# Nanobody design against a DinB-like protein

The target is a DinB-like domain-containing protein from Ktedonobacter, possibly one domain of a longer chain.

Target sequence: MFDTTRKEYLLSLIQSEHARLEALLQPLSQQQMLQSGVAGSWSIKDILAHLTWWEQAMISEIVHGIELDPGLQGEPWSTERANALTVEAKRSTPLAAILSEFTNSYSQIVNMLESLEEKDLASAELFEHLANNTGRHYAEHRQMIESWLSL

The site combines acidic and nonpolar helical residues (Glu61, Ile62, Glu125, Leu126) with loop residues such as Gly65, Glu67 and Trp77. The binder is a 123-residue nanobody that reaches it through all three CDR loops. Numbering is sequential along each chain, with no antibody scheme.

Starting nanobody: QVQLQESGGGLVQAGGSLRLSCAASERTLSILAVGWFRQAPGREREFLAQIYWKSGNTYYAESVKDRTTISRDNAKNTVYLEMNNLNADDTGIYFCAARYFGGRPTVDGFSYWGQGTQVTVSS

Predicted complex (target, then binder):
């Protein structure tokens, strides 16, 4: 039984995991943020671009009903391929811009969630889609970064 | 979860047209797109068209795009498929299917399927 609304639960999850991730990154040098091998071949910068892309894809679906193309351009769907293409598209983007995009995307998610109604969040599909592309996704990559930092 | 029911099938003369309906049992904000497929005897299901539930954007298989229209009536929770200039190769069972958020644009990404409606094209 929830002692809180579904919206309150999601907001708490998203905000707490975002804050944990931000706190983890705050003391890191630019060199550490750019070092490859944190998750497979990815750097922390790549992880942030990856998180941002999936958040924006989710926003586009929910708010606009538009499916973003990760760059497949008619290729058969592969999540691994989509992840690779979307991260590669951001490789030349400066770290400062990636950090700004990540922060802005988080703000958009909070605003979007505040506008949703509890009756809509009663849908298990919508609830899980929100959680999996935000707070749970932050937690997954936070744990990878912690492991890489030997924490 | 959504339930889908196709209607409008039956016997059609070659050169004629079909108009199929796909009624959804409920409004849900989880649906990204509704698509139409068909399956001829002994063959795999073939994608025909899809329409995005909220935006109304459409996408058609190249093989049928010149004679096919997908549309929707959100007040009735219904998606329509119209296809003209039918021939014997169009005979088969026509299915509508829903793709939820997170589902990808593949046959496997459509999670909920109707029971199908038979279309038979006579010469």
């Amino acid at each position: 039984m929830f002692d809180t609304t579904r919206k309150e639960y999601l907001l708490s999850l998203i905000q707490s995991e975002h804050a944990r991730l931000e706190a983890l990154l705050q003391p890191l040098s630019q060199q550490q943020m750019l070092q490859s091998g944190v998750a497979g071949s990815w750097s922390i910068k790549d992880i942030l671009a990856h998180l941002t892309w999936w958040e924006q894809a989710m926003i586009s679906e929910i708010v606009h009903g538009i499916e973003l193309d990760p760059g497949l351009q008619g290729e058969p769907w592969s999540t691994e391929r989509a992840n690779a293409l979307t991260v590669e598209a951001k490789r030349s983007t400066p770290l400062a811009a990636i950090l700004s995009e990540f922060t802005n995307s988080y703000s958009q998610i909070v605003n979007m969630l505040e506008s949703l109604e509890e009756k809509d969040l009663a849908s298990a599909e919508l609830f899980e889609h929100l959680a999996n592309n935000t707070g749970r996704h932050y937690a997954e990559h936070r744990q990878m970064i912690e492991s890489w930092l030997s924490l | 979860q959504v339930q889908l029911q196709e209607s409008g099938g039956g016997l059609v003369q070659a050169g004629g047209s079909l108009r199929l309906s796909c009624a959804a049992s409920e409004r849900t904000l989880s649906i990204l797109a509704v698509g139409w497929f068909r399956q001829a005897p002994g063959r795999e299901r073939e994608f025909l068209a899809q329409i995005y539930w909220k935006s109304g954007n459409t996408y058609y298989a190249e093989s049928v795009k010149d004679r096919t229209t997908i549309s929707r009536d959100n007040a009735k929770n219904t998606v329509y498929l119209e296809m003209n200039n039918l021939n014997a190769d169009d005979t088969g069972i026509y299915f509508c299917a829903a793709r939820y958020f997170g589902g990808r644009p593949t046959v496997d990404g459509f999670s909920y399927w109707g029971q199908g409606t038979q279309v038979t094209v006579s010469s």

All structures and changes in binding here come from computation, not experiment. Each step edits the current lead, initially the starting nanobody, and is compared with it.

## Contacts with target Glu125 and Gly65

Step 1, Tyr112→Ala in CDR3, increases predicted affinity and becomes the current lead. The tyrosine hydrogen-bonds to target Glu125, while alanine makes no steady contact. That bond appears dispensable here, though the contacts do not explain why removing it helps.

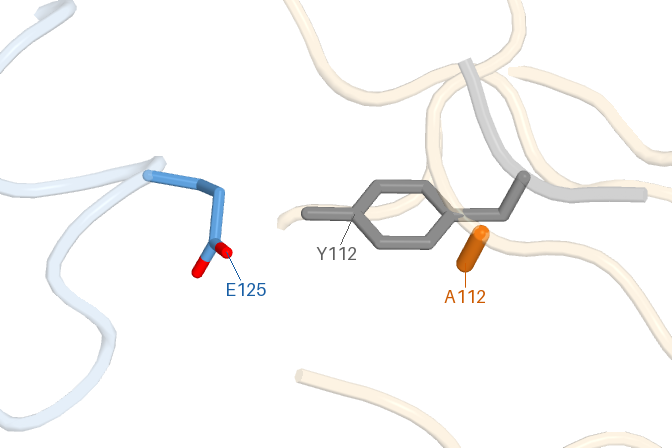
Tyr112→Ala beside target Glu125, with the old side chain gray, the new one orange and target residues blue. Only one of the repeated predictions is pictured each time, with dashes for its possible hydrogen bonds; a bond that most other predictions lack is treated as absent in the text.

Step 2, Ser55→Gly + Phe110→Tyr, leaves predicted affinity about level and is not kept. In CDR2, Ser55's hydrogen bond to the target Gly65 backbone disappears, as does binder Lys54's packing against target Val63. CDR3 position 110 has no steady contact with either ring. The lost contacts may be worth little, or the edits may offset each other.

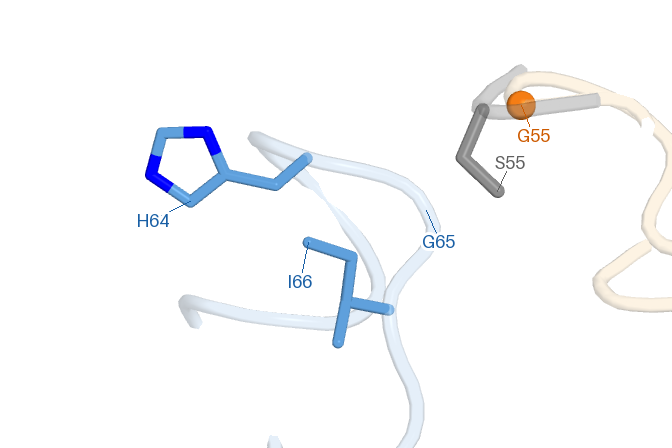
Ser55→Gly with target His64, Gly65 and Ile66.

## CDR1 and the middle of CDR3

With step 3, Leu29→Asn + Gly102→Arg, predicted affinity decreases sharply, and no reliable complex is modelled. In the current lead, CDR1's Leu29 rests against target Asp120 and Leu126, and the backbone of CDR3's Gly102 hydrogen-bonds to target Glu61. A polar amide may suit the leucine's niche poorly, or arginine may not fit where glycine sits.

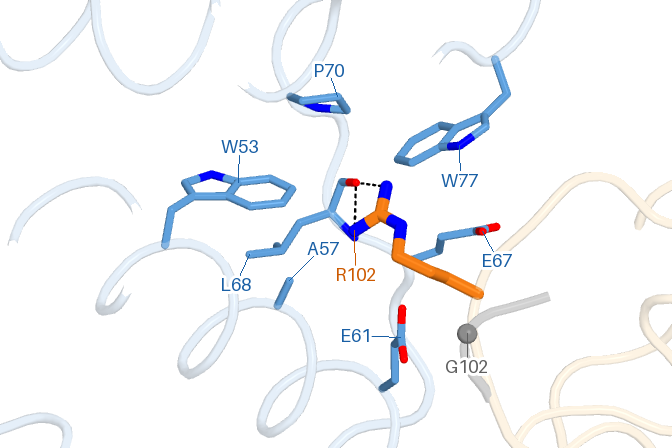
Gly102→Arg amid target residues including Trp53, Glu61, Glu67 and Trp77.

Step 4, Leu29→Phe + Gly103→Arg, scores above the current lead, and both edits are carried forward. Phe29 keeps the leucine's contacts and also reaches target Leu116, although binder Ser30 stops packing against target Leu126. Position 103 only grazes target Glu67 before and after. Fuller nonpolar packing is a plausible cause, but arginine's charge also suits this acidic site, and neither edit is tried alone.

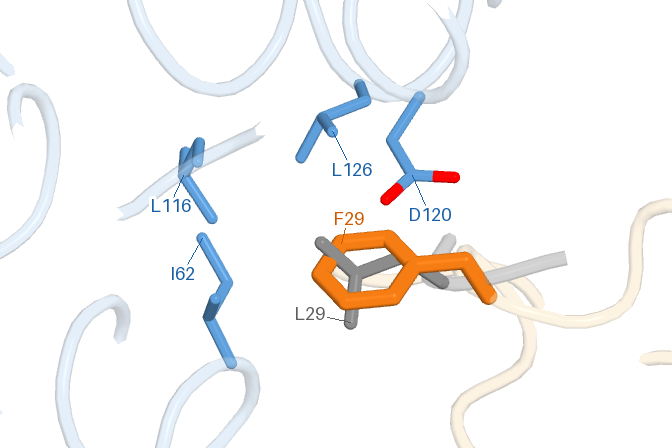
Leu29→Phe with target Ile62, Leu116, Asp120 and Leu126.

Predicted affinity decreases in step 5, Tyr100→Pro. Both residues pack against target Glu125, but binder Lys54 loses its packing against target Gly65. Proline offers less surface and constrains the backbone, so it may reshape CDR3 and subtly shift the binder.

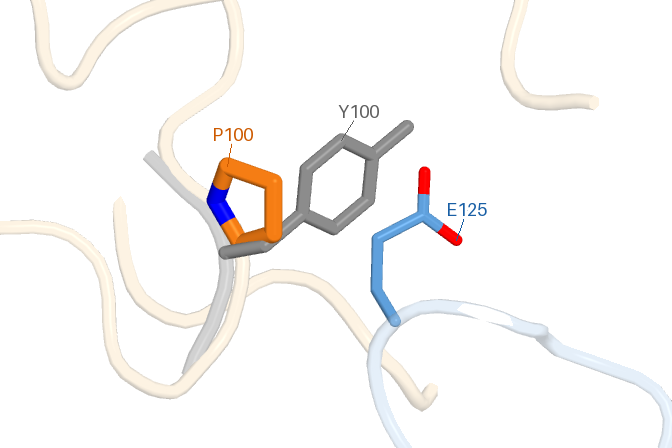
Tyr100→Pro beside target Glu125.

## The target's Gly65–Glu67 loop and the site's margins

Step 6, Lys54→Gln + Arg99→Phe, scores far below the current lead, with no dependable placement on the target. Lys54 had hydrogen-bonded to the backbone of target Ile62 and Val63 and packed against His64 and Gly65. CDR3's Arg99 had formed a salt bridge with target Glu67. Removing two positive charges facing an acidic surface is probably costly, though their shares cannot be separated.

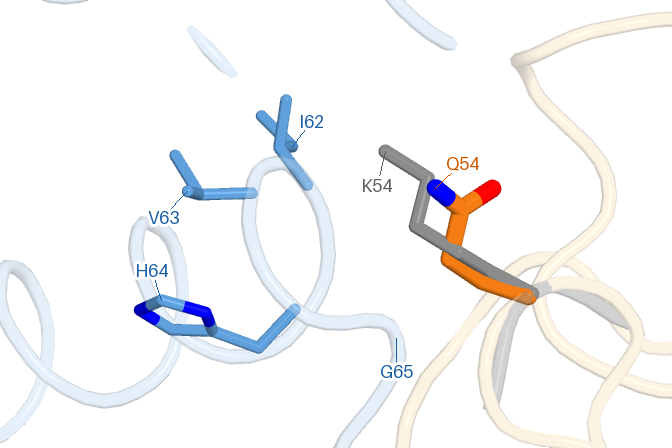
Lys54→Gln, laid onto the earlier design's pose, with target Ile62, Val63, His64 and Gly65.

Step 7, Ser30→Ile + Asn57→Ser + Ala112→Tyr, brings a large decrease in predicted affinity and leaves the binding mode uncertain. In the current lead, CDR1's Ser30 hydrogen-bonds to target Ser123, while Asn57 and Ala112 make no steady contact. Suspicion falls on the edit at the contacting position, but this step does not isolate it.

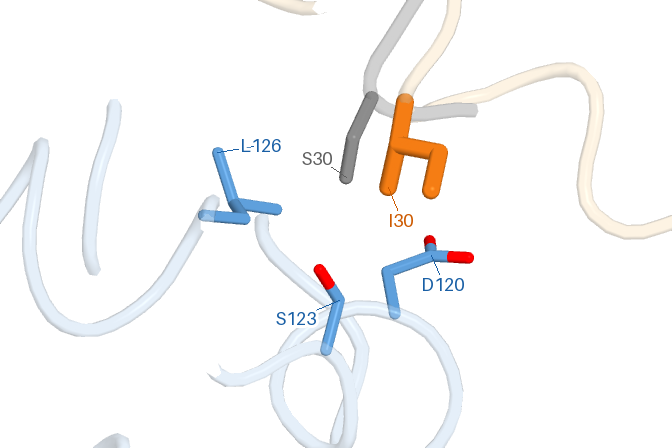
Ser30→Ile with target Asp120, Ser123 and Leu126.

Step 8, Asn57→Ser + Tyr100→Pro, scores below the current lead. CDR2 position 57 still has no steady contact, Pro100 packs against target Glu125, and binder Lys54 again loses its contact with target Gly65. This mirrors step 5, suggesting that the proline accounts for the decrease.

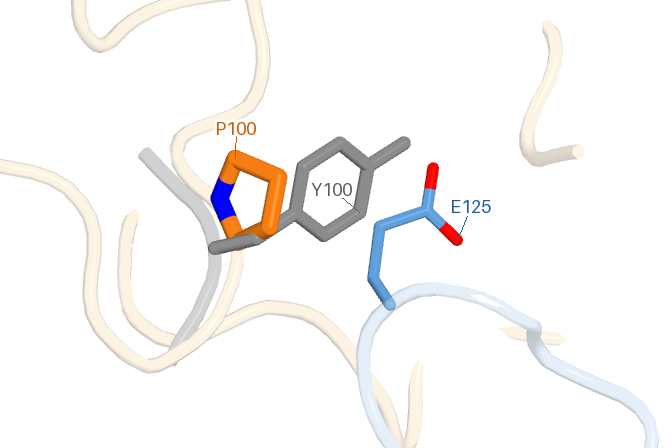
Tyr100→Pro next to target Glu125.

Step 9, Arg27→Gln in CDR1, leaves predicted affinity essentially unchanged and is not adopted. Arginine only brushes target Lys119, and glutamine makes no steady contact. Any repulsion between the two positive side chains seems too weak to matter.

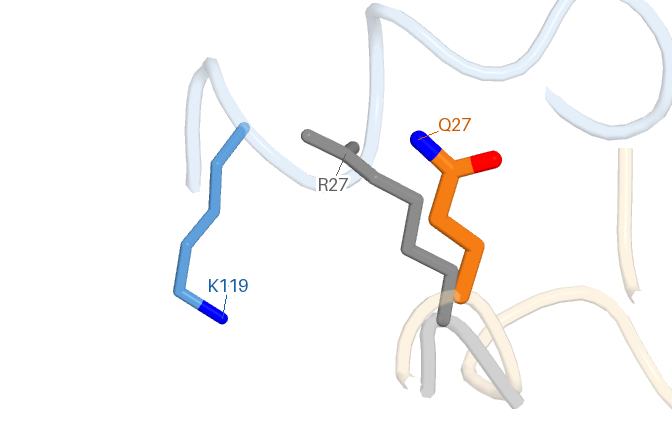
Arg27→Gln near target Lys119.

In step 10, Ser30→Ile, predicted affinity decreases steeply, and the complex cannot be modelled with confidence. This edit is therefore enough to account for step 7. Isoleucine cannot reproduce the serine's hydrogen bond to target Ser123, and its branched bulk may crowd CDR1 against the target.

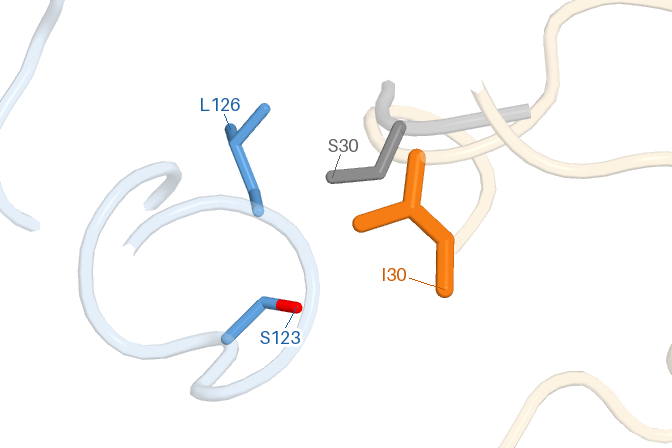
Ser30→Ile with target Ser123 and Leu126.

## Around target Glu61 and Trp77

Step 11, Gly102→Asp + Arg103→Lys + Arg104→Ser, scores far below the current lead and yields no trustworthy pose. The edits affect Gly102's backbone bond to target Glu61, Arg103's glancing contact with Glu67, and Arg104, which lies against target Trp77 and hydrogen-bonds to Thr79. Aspartate may repel Glu61, and serine is probably too short to cover the tryptophan ring.

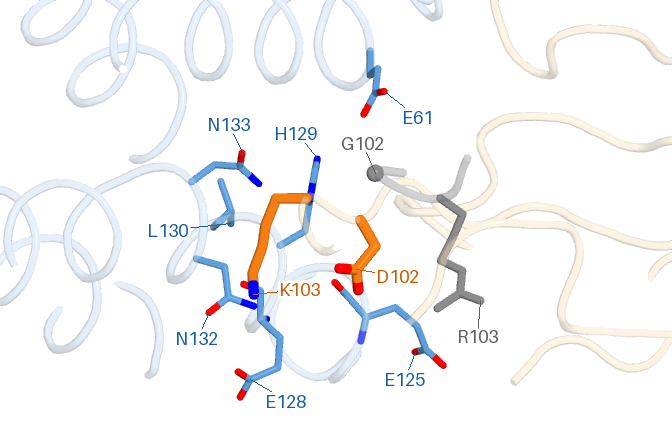
Gly102→Asp + Arg103→Lys, laid onto the earlier design's pose, with target residues including Glu61, Glu125 and His129.

For step 12, Phe29→Gln + Ser55→Arg + Gly102→Trp, predicted affinity decreases greatly, and the binder has no well-defined position. Glutamine puts a polar group where Phe29 meets target Leu116 and Leu126. Large side chains also replace the small residues that bond to target Gly65 and Glu61. Lost packing and crowding could both contribute.

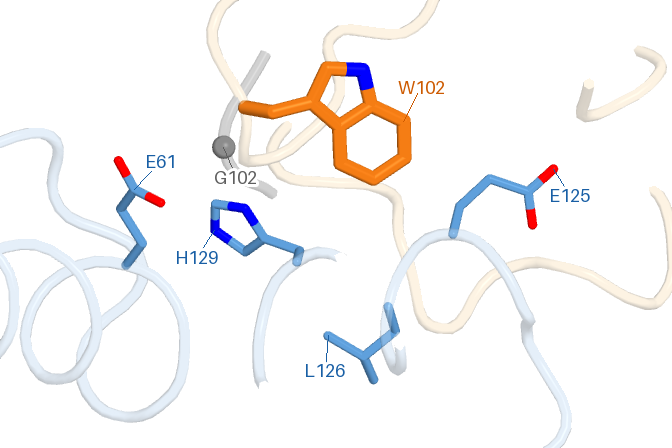
Gly102→Trp with target Glu61, Glu125, Leu126 and His129.

Step 13, Leu32→Arg + Gly102→Ser + Arg104→Leu, also scores far below the current lead, without a credible complex. CDR1's Leu32 had packed against target Glu61, Gly65 and Glu67, where arginine suits the charge but may lack room. Leu104 cannot make arginine's side-chain hydrogen bond, and even serine at 102 could restrict the loop. No single cause stands out.

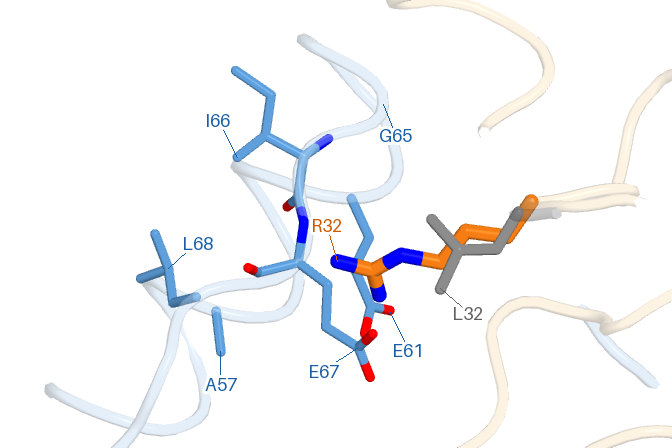
Leu32→Arg, laid onto the earlier design's pose, with target residues including Glu61, Gly65 and Glu67.

## CDR2 and CDR3 across the acidic surface

Step 14, Arg27→Gln + Ser55→Asn + Ala112→Tyr, increases predicted affinity and becomes the current lead. Gln27 loses the faint contact with target Lys119, and Asn55 preserves the bond to the target Gly65 backbone. Tyr112 regains its hydrogen bond to target Glu125, which now also forms a salt bridge with binder Arg103. Meanwhile, binder Ser30 loses its bond to target Ser123, and binder Lys54 its contacts with Val63 and His64.

Stronger engagement of Glu125 may explain the gain, but no edit can take sole credit. Given step 1, the value of Tyr112 seems to depend on its surroundings. Ser30's bond also looks expendable, making bulk the likelier problem in step 10.

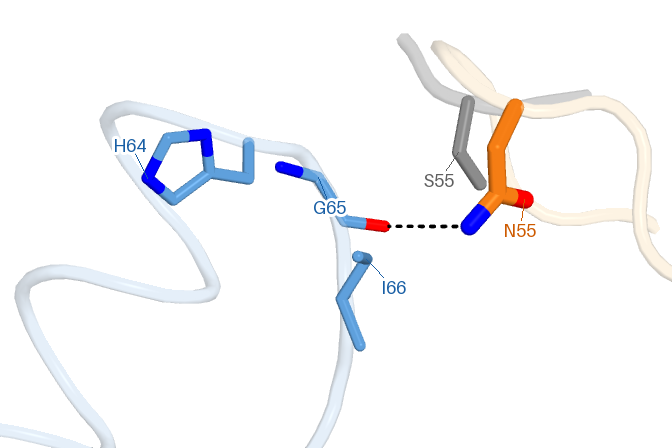
Ser55→Asn with target His64, Gly65 and Ile66.

Step 15, Phe101→Glu + Gly102→Glu + Tyr112→Trp, scores far below the current lead, and the binder docks differently. Phe101 had packed against target Glu61 and Ile62, whereas Glu101 hydrogen-bonds to target Ser78 and touches Thr79. Glu102 loses the bond to Glu61 and only skims Trp77, and Trp112 has no steady contact. The acidic site plausibly repels the added carboxylates.

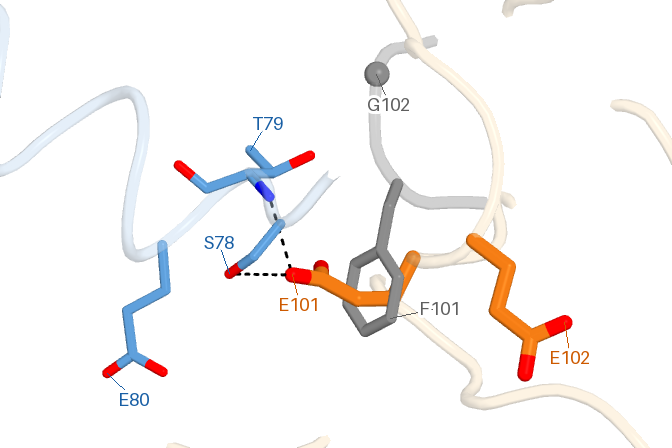
Phe101→Glu + Gly102→Glu, with the old binder laid onto the new pose, near target Ser78, Thr79 and Glu80.

Predicted affinity decreases with step 16, Pro105→Gly in CDR3. Proline's light contacts with target Glu67 and Trp77 vanish, while binder Phe29 gains packing against target Ile62 and binder Phe101 against Leu126. These contacts do not readily explain the decrease; proline may serve mainly to stiffen the loop.

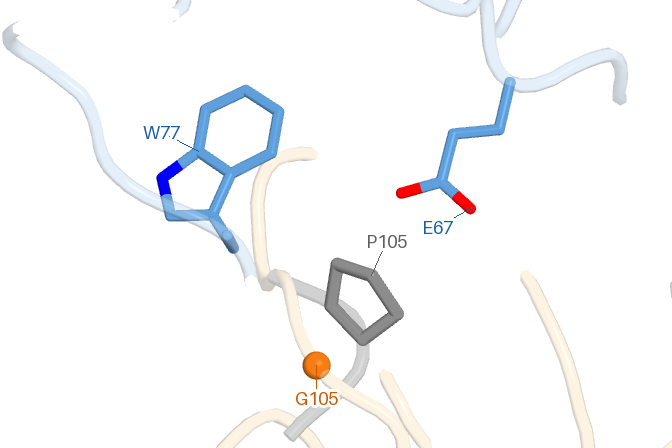
Pro105→Gly with target Glu67 and Trp77.

Step 17, Lys54→Met + Tyr100→His + Pro105→Asn, sharply decreases predicted affinity, and no convincing pose emerges. Methionine lacks the charged amine suited to lysine's bond with the target Ile62 backbone. Histidine puts a smaller ring where Tyr100 meets target Glu125, and asparagine gives up proline's rigidity. Any of these could contribute.

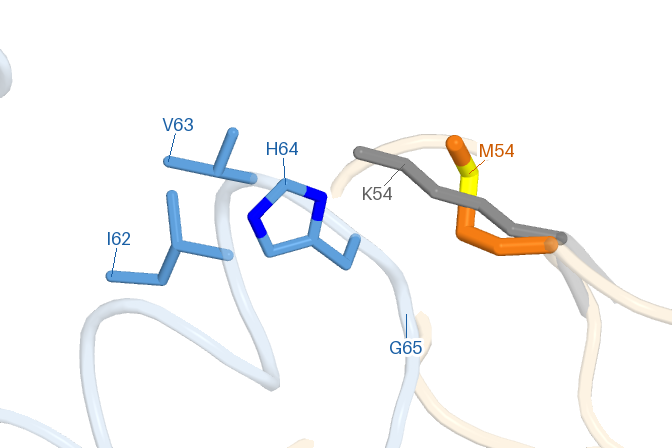
Lys54→Met, laid onto the earlier design's pose, with target Ile62, Val63, His64 and Gly65.

## The patch at target Leu116 and Leu126

Step 18, Phe29→Tyr, scores far below the current lead, leaving the complex uncertain. Only a hydroxyl is added to the ring that packs against target Leu116, Asp120 and Leu126. The niche probably lacks room or a suitable partner for it, consistent with the polar residues tried here in combination.

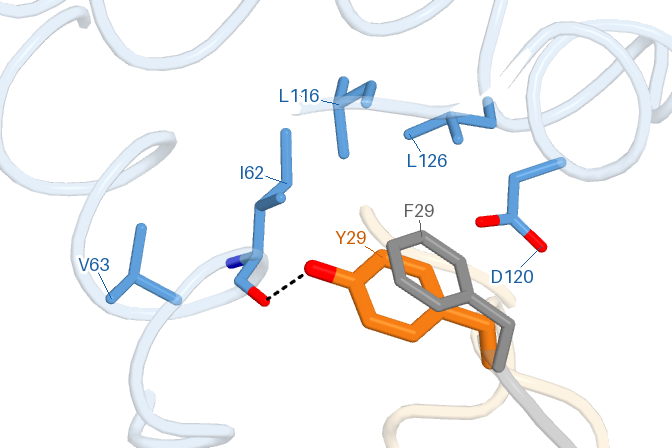
Phe29→Tyr with target Ile62, Val63, Leu116, Asp120 and Leu126.

## What the target wants from a binder

The best design is the one from step 14, with predicted affinity far above the start and a confidently modelled interface. Its net edits are Arg27→Gln + Leu29→Phe + Ser55→Asn + Gly103→Arg.

Final nanobody: QVQLQESGGGLVQAGGSLRLSCAASEQTFSILAVGWFRQAPGREREFLAQIYWKNGNTYYAESVKDRTTISRDNAKNTVYLEMNNLNADDTGIYFCAARYFGRRPTVDGFSYWGQGTQVTVSS

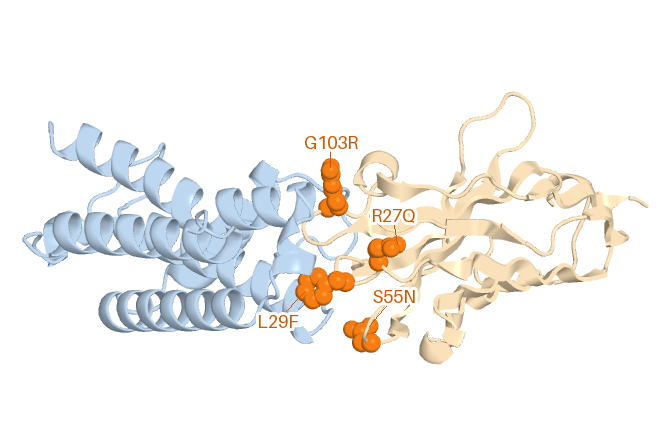
The final complex, with the target pale blue, the binder pale orange and side chains that differ from the start as orange spheres.

The predictions favor nonpolar packing combined with positive charge. Binder Phe29 fits against target Leu116 and Leu126, while binder Leu32 and Phe101 cover the region around target Glu61. Binder Arg99, Arg103 and Arg104 form salt bridges with target Glu67, Glu125 and Glu61, respectively, and Arg104 also lies against Trp77.

Hydrogen-bond donors complete the modelled interface. Binder Lys54 and Asn55 meet the target backbone at Ile62 and Gly65, and binder Tyr52 and Tyr112 reach target Glu67 and Glu125, although the benefit of Tyr112 depends on context.

In the binder, the predictions favor keeping Ser30 small and retaining Tyr100 and Pro105. Gly102 is also best left alone, since every variant replacing it scores far lower, though always alongside other edits. They argue against polar groups at 29, branched bulk at 30, proline at 100, and acidic side chains in the middle of CDR3.